# Mutating a helical minibinder against a DUF721 domain

The target was a bacterial DUF721 domain-containing protein, and the sequence used may represent a single domain of it. The binding site lay mainly on its N-terminal helical region, where aliphatic side chains alternate with charged ones, and extended to the edge of a strand.

Target sequence: MEPIAEIIRRVLSRKGLEKGIKEAEVLGKWPQIAGTVLANHAEAVAIEKGILFLRVMDSAWRNELSLLSEELIKKINDDFGEKRVNRIHLI

Starting minibinder (87 residues): DLREIYFALYKALNFAEDLNEILEEDEEDPELIELMEAFEKLVLEFIDFVEKNGDNEEELKKAPKKFYKELKKYEKKFKRIEKKLKQ

Co-folded model of the target and the binder:
Amino acid sequence: MEPIAEIIRRVLSRKGLEKGIKEAEVLGKWPQIAGTVLANHAEAVAIEKGILFLRVMDSAWRNELSLLSEELIKKINDDFGEKRVNRIHLI
Amino acid sequence: DLREIYFALYKALNFAEDLNEILEEDEEDPELIELMEAFEKLVLEFIDFVEKNGDNEEELKKAPKKFYKELKKYEKKFKRIEKKLKQ
């Protein structure tokens, strides 16, 4: 019996839904990947063309998140095992 | 807005991976096979609904809530089966 996740993913790819689901995966896993502290201060709101948009809850964290951008991108992509994000944009 | 649809499908794929993991350990349990078949049907019907109703914004807003309700039932069944198999 073929694994059910593979059957579902094949149907989603054929229907053109896979890209949107991959974006939802990044947004949904953000709190887990970022950790509780960062997730309380930055909300992942959208991905467009590989750019992750984070809404920063306070200005003190804006500078810190800017400095961590490359590290966060690597952490996200390592968790997925493929390149999902290439840039972070703070809003 | 398709974002809620995408999140619903993301949650379904997470559950599908959980099912795959336990099937590697006990692929012949009849309750697990029945659950898998019912879940597959639920997901494929949801995908078909989304495709057919792509222009009906009102129906697409309601569909994720109904889907989550059904998925929760299957998650409960899964937890019962998992507990049985690990004893």

In the starting model, binder helix 1 ran from target L27 and G28 to the target's N-terminus, while binder helix 2 lay against target M1, I4, I8, V11, L12 and K15. All structures and binding effects described here came from evaluating computer models, and none was measured.

Each candidate was compared with the parent sequence, meaning the best design up to that point. Mutations always refer to the binder.

## 1. R3E and E40D

Combining R3E in helix 1 with E40D in helix 2 was computed to be strongly unfavorable, and the parent sequence was kept. Binder R3 had grazed target V45 and A46, and binder E40 had rested against target I4. The candidate could not be docked reliably, so it remained unclear whether the charge reversal or the shorter acid mattered more.

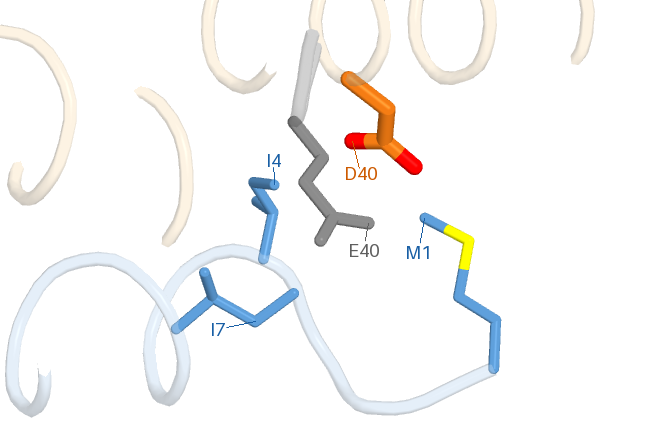
Binder mutation E40D near target M1, I4 and I7, with the old side chain in gray, the new one in orange and target residues in blue. The close-ups each come from a single predicted structure, whose polar contacts are dashed; the text counts only contacts that most of the models share.

## 2. Y6F and N20D

With Y6F and N20D, both in helix 1, the candidate ranked far higher and became the parent sequence. Binder F6 kept the tyrosine's contacts with target L17, G20 and I21, a nonpolar patch that plausibly suited a ring without a hydroxyl. Binder N20 had hydrogen-bonded to the backbone of target I4, whereas D20 bonded to that of A5 as well. Aspartate is well suited to capping the free amide groups at the start of a helix, although either mutation could have supplied the gain.

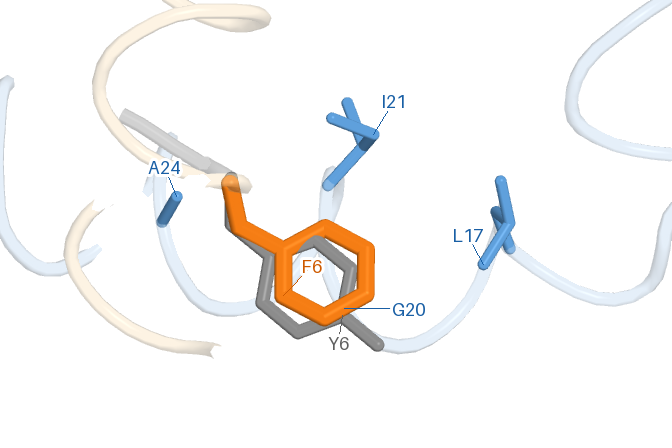
Y6F beside target L17, G20, I21 and A24.

## 3. F6L and M36Q

F6L in helix 1 and M36Q in helix 2 were together predicted to diminish binding sharply, and were discarded. Leucine still touched target G20 and I21 but no longer reached L17, while glutamine retained the methionine's contact with target I4. The smaller residue at binder position 6 may have left its patch underfilled, though a polar amide beside isoleucine could also have been costly.

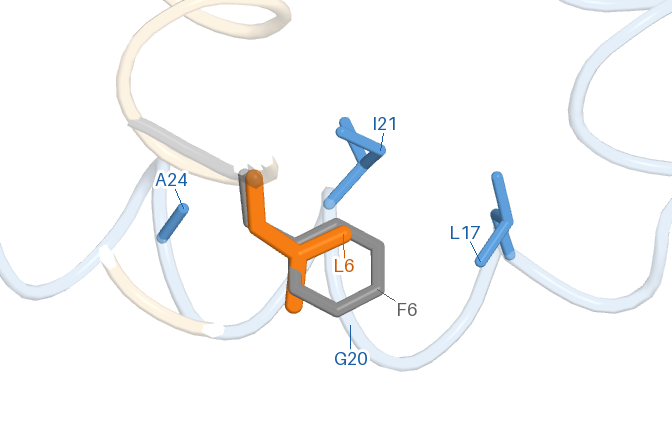
F6L with target L17, G20, I21 and A24.

## 4. F7M and E51A

The pairing of F7M in helix 1 and E51A in helix 2 was predicted to be beneficial, and both entered the parent sequence. Binder F7 had only skimmed target A24 and G28, whereas the flexible methionine settled against A24. Alanine gave up the salt bridge from binder E51 to target K15 but still touched the lysine, and binder D48 took over the charge pairing. Binder V50 also gained contact with target L17. The benefit could not be divided between the mutations.

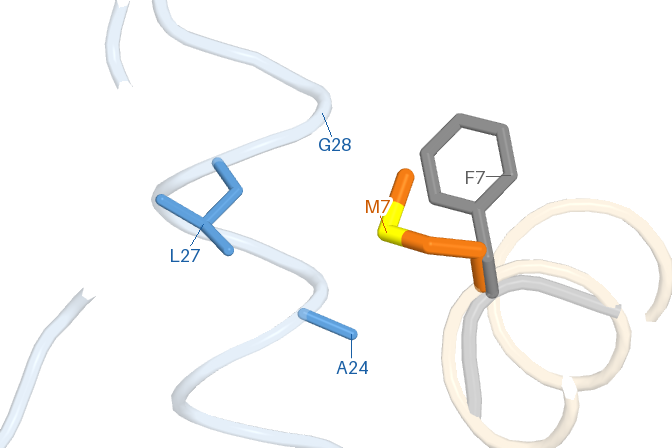
F7M near target A24, L27 and G28.

## 5. Y10F and I47F

A candidate carrying Y10F in helix 1 and I47F in helix 2 ranked far lower and was dropped. Binder Y10 had lain across target A24, E25 and G28, and binder I47 against target V11, L12 and K15. No dependable bound arrangement emerged. Removing a hydroxyl from partly polar surroundings, or forcing a ring into an aliphatic contact, might have been responsible.

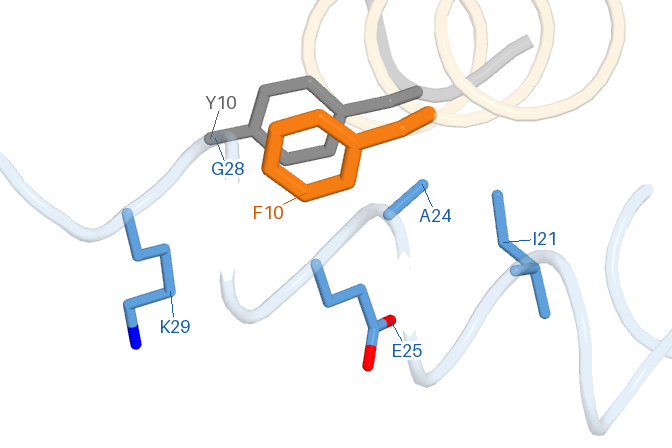
Y10F among target I21, A24, E25, G28 and K29.

## 6. N14L and E82D

N14L in helix 1 and E82D in helix 3 were predicted to be neutral, leaving the parent sequence unchanged. Neither position touched the target consistently before or after mutation, which probably explained the indifference. Binder R3 and M7 picked up contacts with target L27, without an evident advantage.

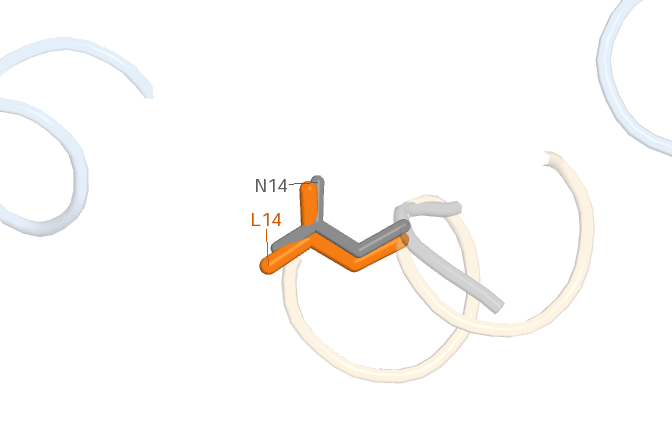
N14L, with no target residue near enough to be drawn.

## 7. M36F and L44M

Introducing M36F and L44M into helix 2 was computed to be unfavorable, so neither was retained. Phenylalanine met target M1 and I4, as methionine had. Binder M44 extended the leucine's contact with target V11 to I7 and I8, while binder L19 lost touch with target I4. The contacts offered no clear explanation, and a broader footprint did not mean a better predicted fit.

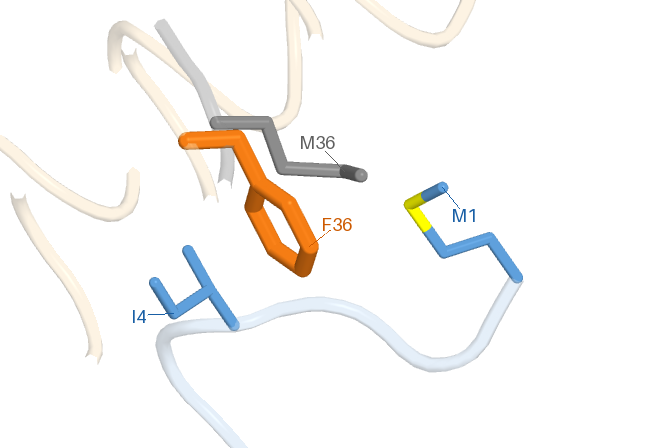
M36F next to target M1 and I4.

## 8. L13E and A16V

The helix 1 mutations L13E and A16V were predicted to be very harmful and were rejected. Binder L13 had nestled among target A5, I8, R9 and I21. Glutamate traded that packing for a salt bridge to R9, which binder E17 lost, and sat near the like charge of target E25. Binder V16 added target I8 to the alanine's contacts with I4 and A5. Lost hydrophobic packing and charge repulsion at position 13 seemed the likelier causes.

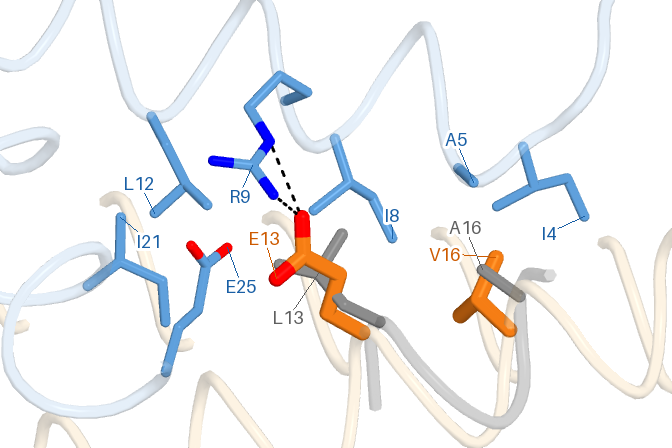
L13E and A16V facing target I4, A5, I8, R9, L12, I21 and E25.

## 9. L13I and N56D

L13I in helix 1, accompanied by N56D in a loop, ranked lower and was not adopted. Isoleucine kept contact with target I8, R9 and I21 but missed A5, and binder L19, M36 and F39 also lost contacts. Because position 56 had no lasting contact with the target in either form, the result suggested that position 13 depended on leucine's shape as well as its hydrophobicity.

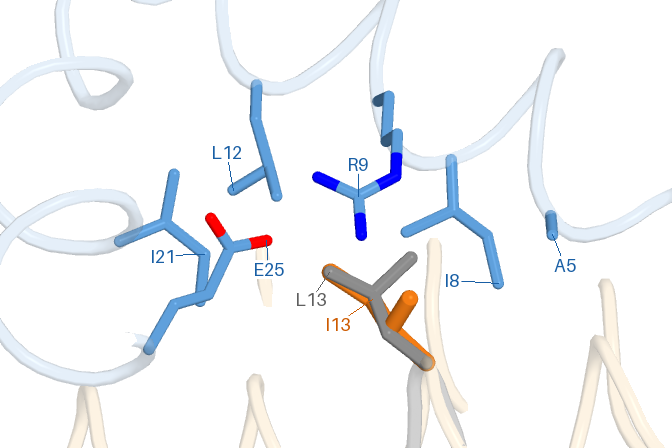
L13I with target A5, I8, R9, L12, I21 and E25.

## 10. M36A and E40L

In helix 2, M36A with E40L was predicted to be harmless but no improvement, so the parent sequence stood. Alanine withdrew from target M1 and only brushed I4. Leucine engaged target I4, I7 and I8, where glutamate had merely grazed I7, but binder F39 lost contact with target I8. The changes may have offset one another, or each may have mattered little.

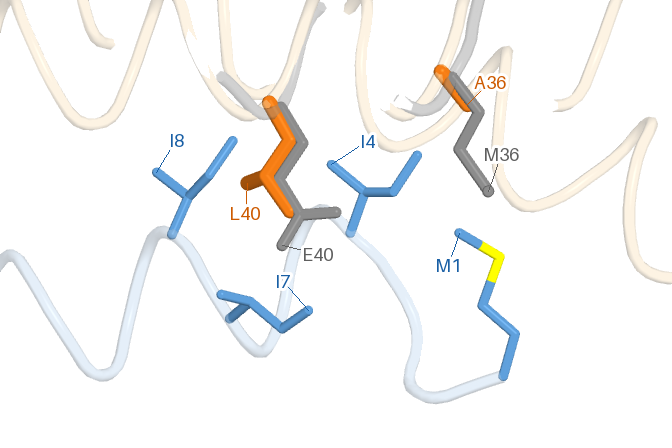
M36A and E40L near target M1, I4, I7 and I8.

## 11. F39Y and E40L

Binding was predicted to diminish when F39Y was combined with E40L in helix 2, and the candidate was set aside. Binder L40 again met target I4, I7 and I8. Tyrosine, however, scarcely reached I4, whereas phenylalanine had been seated against I4 and I8. Binder F6 and L13 also lost target I21. Since E40L had been tolerated in candidate 10, suspicion fell on the added hydroxyl in this nonpolar region.

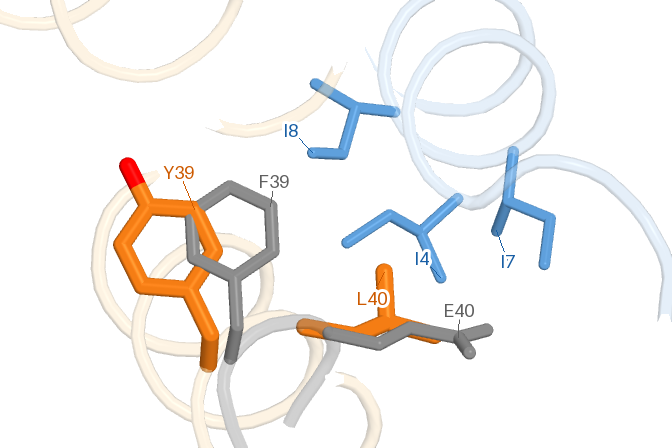
F39Y and E40L beside target I4, I7 and I8.

## 12. D20V and L23M

D20V and L23M, both in helix 1, were computed to be highly unfavorable and were not carried forward. Binder D20 had hydrogen-bonded to the backbone of target I4 and A5, while binder L23 had been marginal to I4. The candidate yielded no trustworthy pose. Valine's side chain cannot accept hydrogen bonds, making loss of the helix cap a plausible cause.

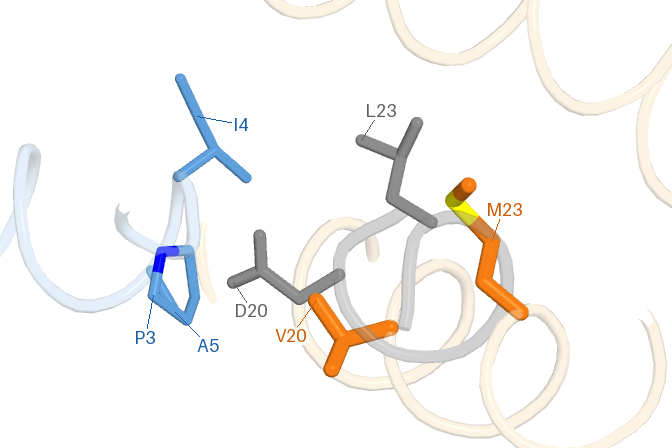
D20V and L23M near target P3, I4 and A5.

## 13. D48E and V50Y

The candidate with D48E and V50Y in helix 2 ranked below the parent sequence, which was retained. Glutamate preserved the salt bridge to target K15, and tyrosine touched target L17 as valine had. Binder I47 lost its contact with K15. The larger side chains may have disturbed the fit around the lysine, but the contacts gave little further explanation.

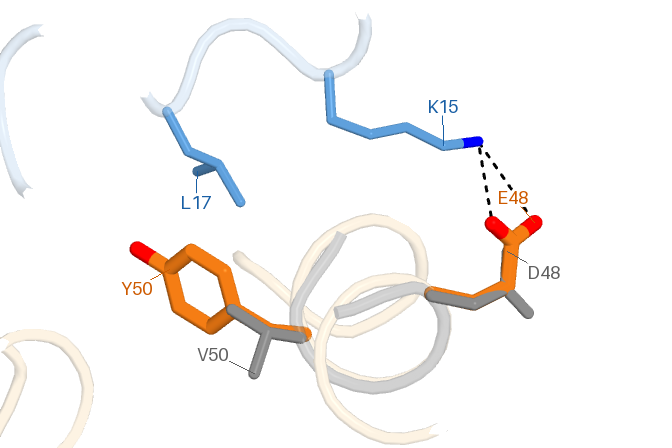
D48E and V50Y alongside target K15 and L17.

## 14. N14V and M36A

A neutral effect was predicted for N14V in helix 1 with M36A in helix 2, and neither was taken up. Position 14 still made no persistent contact. Binder A36 again lost target M1 and most of its hold on I4, while binder E40 moved against target I4 and I7. Tolerance of alanine even without E40L suggested that the methionine contributed little.

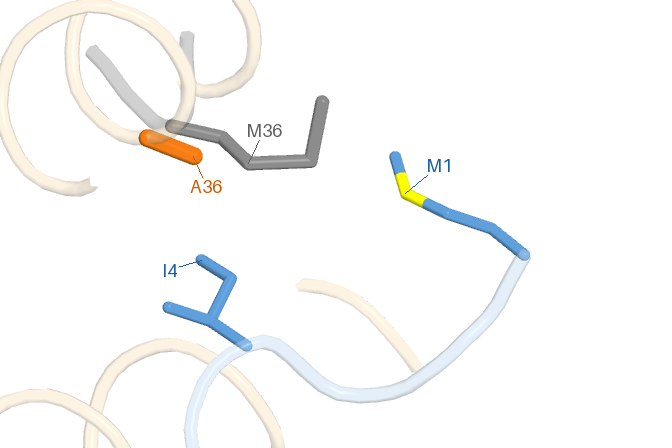
M36A beside target M1 and I4.

## 15. L9I and L13V

L9I and L13V in helix 1 were jointly predicted to be deleterious and were discarded. Binder I9 fitted more closely against target L12 and I21 than leucine had. Binder V13, however, retained only target R9, losing A5, I8 and I21. As in candidate 9, a beta-branched residue appeared to fill this site poorly, and the firmer contact at position 9 did not rescue the design.

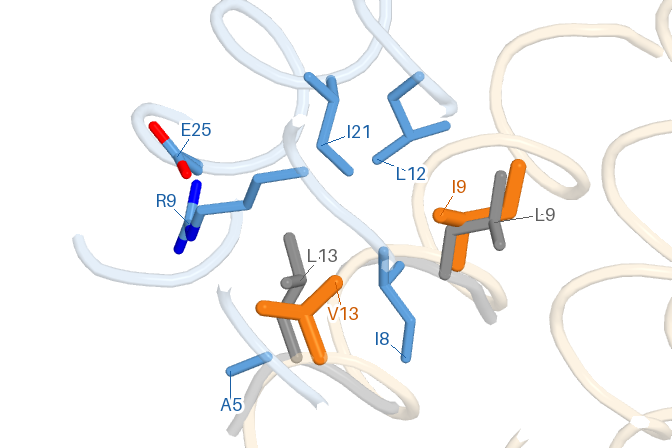
L9I and L13V among target A5, I8, R9, L12, I21 and E25.

## 16. F6M and F39L

Replacing aromatic residues through F6M in helix 1 and F39L in helix 2 was computed to be unfavorable, so the parent sequence remained. Methionine preserved the contacts with target L17, G20 and I21, but leucine lost target I8 and hardly met I4. Reduced packing at position 39 was a possible cause, though methionine may also have been an imperfect substitute for a flat, rigid ring.

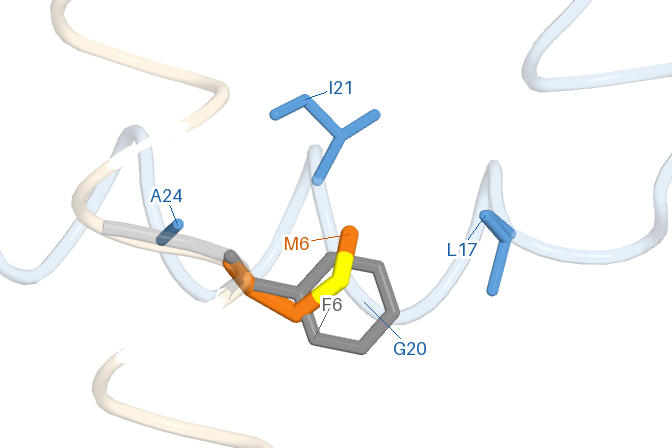
F6M against target L17, G20, I21 and A24.

## 17. I47V and A51V

With I47V and A51V in helix 2, the candidate ranked about level with the parent sequence and did not replace it. Binder V47 kept target L12 but relinquished V11 and K15, while binder V51 touched K15 as alanine had. This stretch seemed to tolerate modest changes among small aliphatic residues.

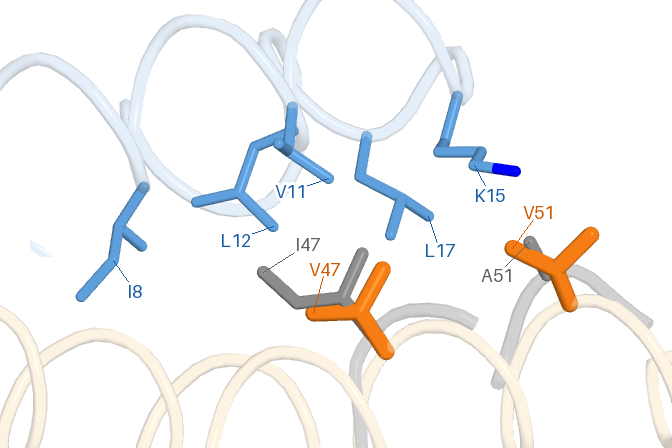
I47V and A51V near target I8, V11, L12, K15 and L17.

## 18. V43W and I47V

V43W together with I47V in helix 2 was predicted to be severely deleterious and was rejected. Binder V43 had touched only target I8, whereas tryptophan spread across I7, I8 and V11. Binder V47 met target L12 and K15 but not V11. Given the tolerance of I47V in candidate 17, the bulky indole was the likelier problem, perhaps crowding the closely apposed helices.

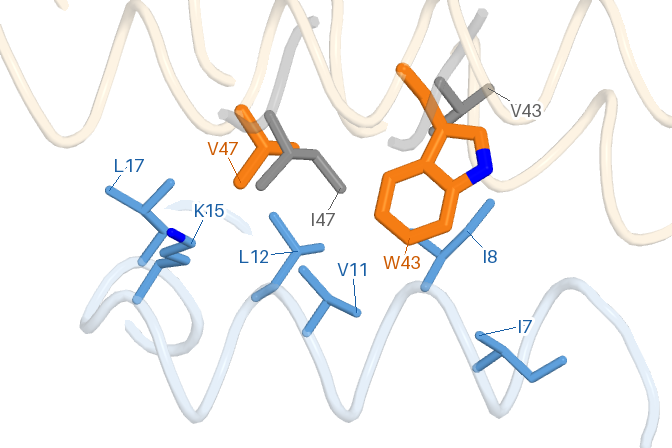
V43W and I47V facing target I7, I8, V11, L12, K15 and L17.

## 19. R3E and M7T

The helix 1 pair R3E and M7T was predicted to be harmful and was not kept. Binder R3 had hydrogen-bonded to the backbone of target V45, which glutamate only grazed. An acid cannot normally replace arginine as a donor, and R3E had also appeared in the poorly ranked candidate 1. The shorter threonine lost the methionine's contact with target A24, so both mutations may have contributed.

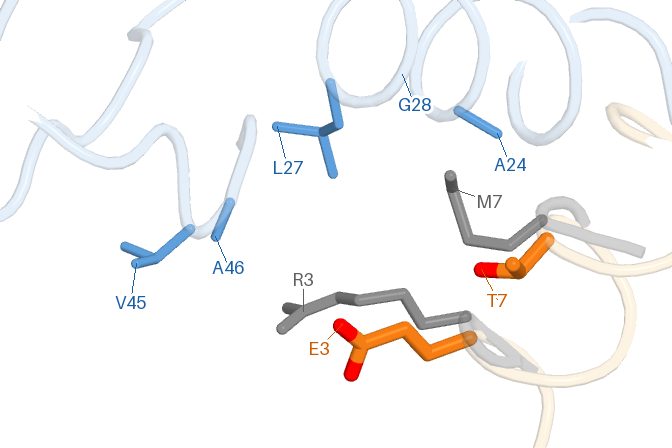
R3E and M7T near target A24, L27, G28, V45 and A46.

## The best design and the target's preferences

The best design was candidate 4, carrying Y6F, F7M, N20D and E51A. It ranked far higher than the starting minibinder, and its interface was predicted with confidence.

Final sequence: DLREIFMALYKALNFAEDLDEILEEDEEDPELIELMEAFEKLVLEFIDFVAKNGDNEEELKKAPKKFYKELKKYEKKFKRIEKKLKQ

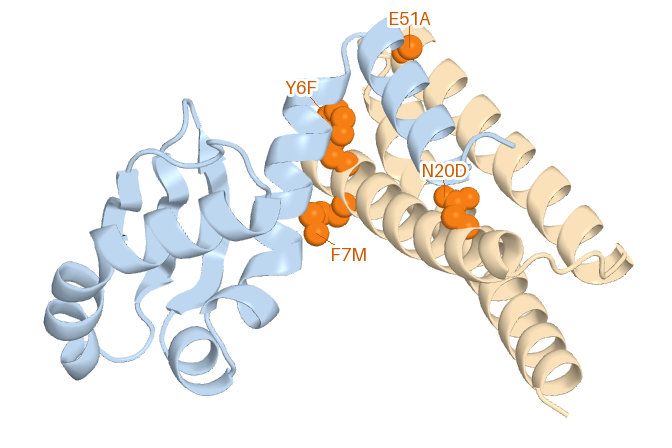
The final complex, with the target in pale blue, the binder in pale orange and side chains that differ from the start as orange spheres.

Because mutations were made in pairs, preferences at single positions remain inferences. The predictions favored a closely fitted hydrophobic interface: binder F6 over target L17, G20 and I21, binder L13 among target A5, I8, R9 and I21, and binder F39 against target I4 and I8. Compact aliphatic residues suited binder positions 43 and 47, opposite target I8, V11 and L12, while binder M7 and Y10 covered the region around target A24.

The favored polar anchors were binder D20 capping the backbone of target I4 and A5, and binder R3 bonding to the backbone of target V45. Salt bridges joined binder E17 to target R9 and binder D48 to target K15, with a small residue accepted at binder position 51. Binder positions 14 and 82 appeared permissive, and position 36 tolerated alanine.

The predictions argued against charge or beta-branching at binder position 13, an acid at 3, a nonpolar residue at 20, replacing phenylalanine at 6 or 39, and large rings at 43 or 47. Additional contacts alone were a poor guide to predicted binding.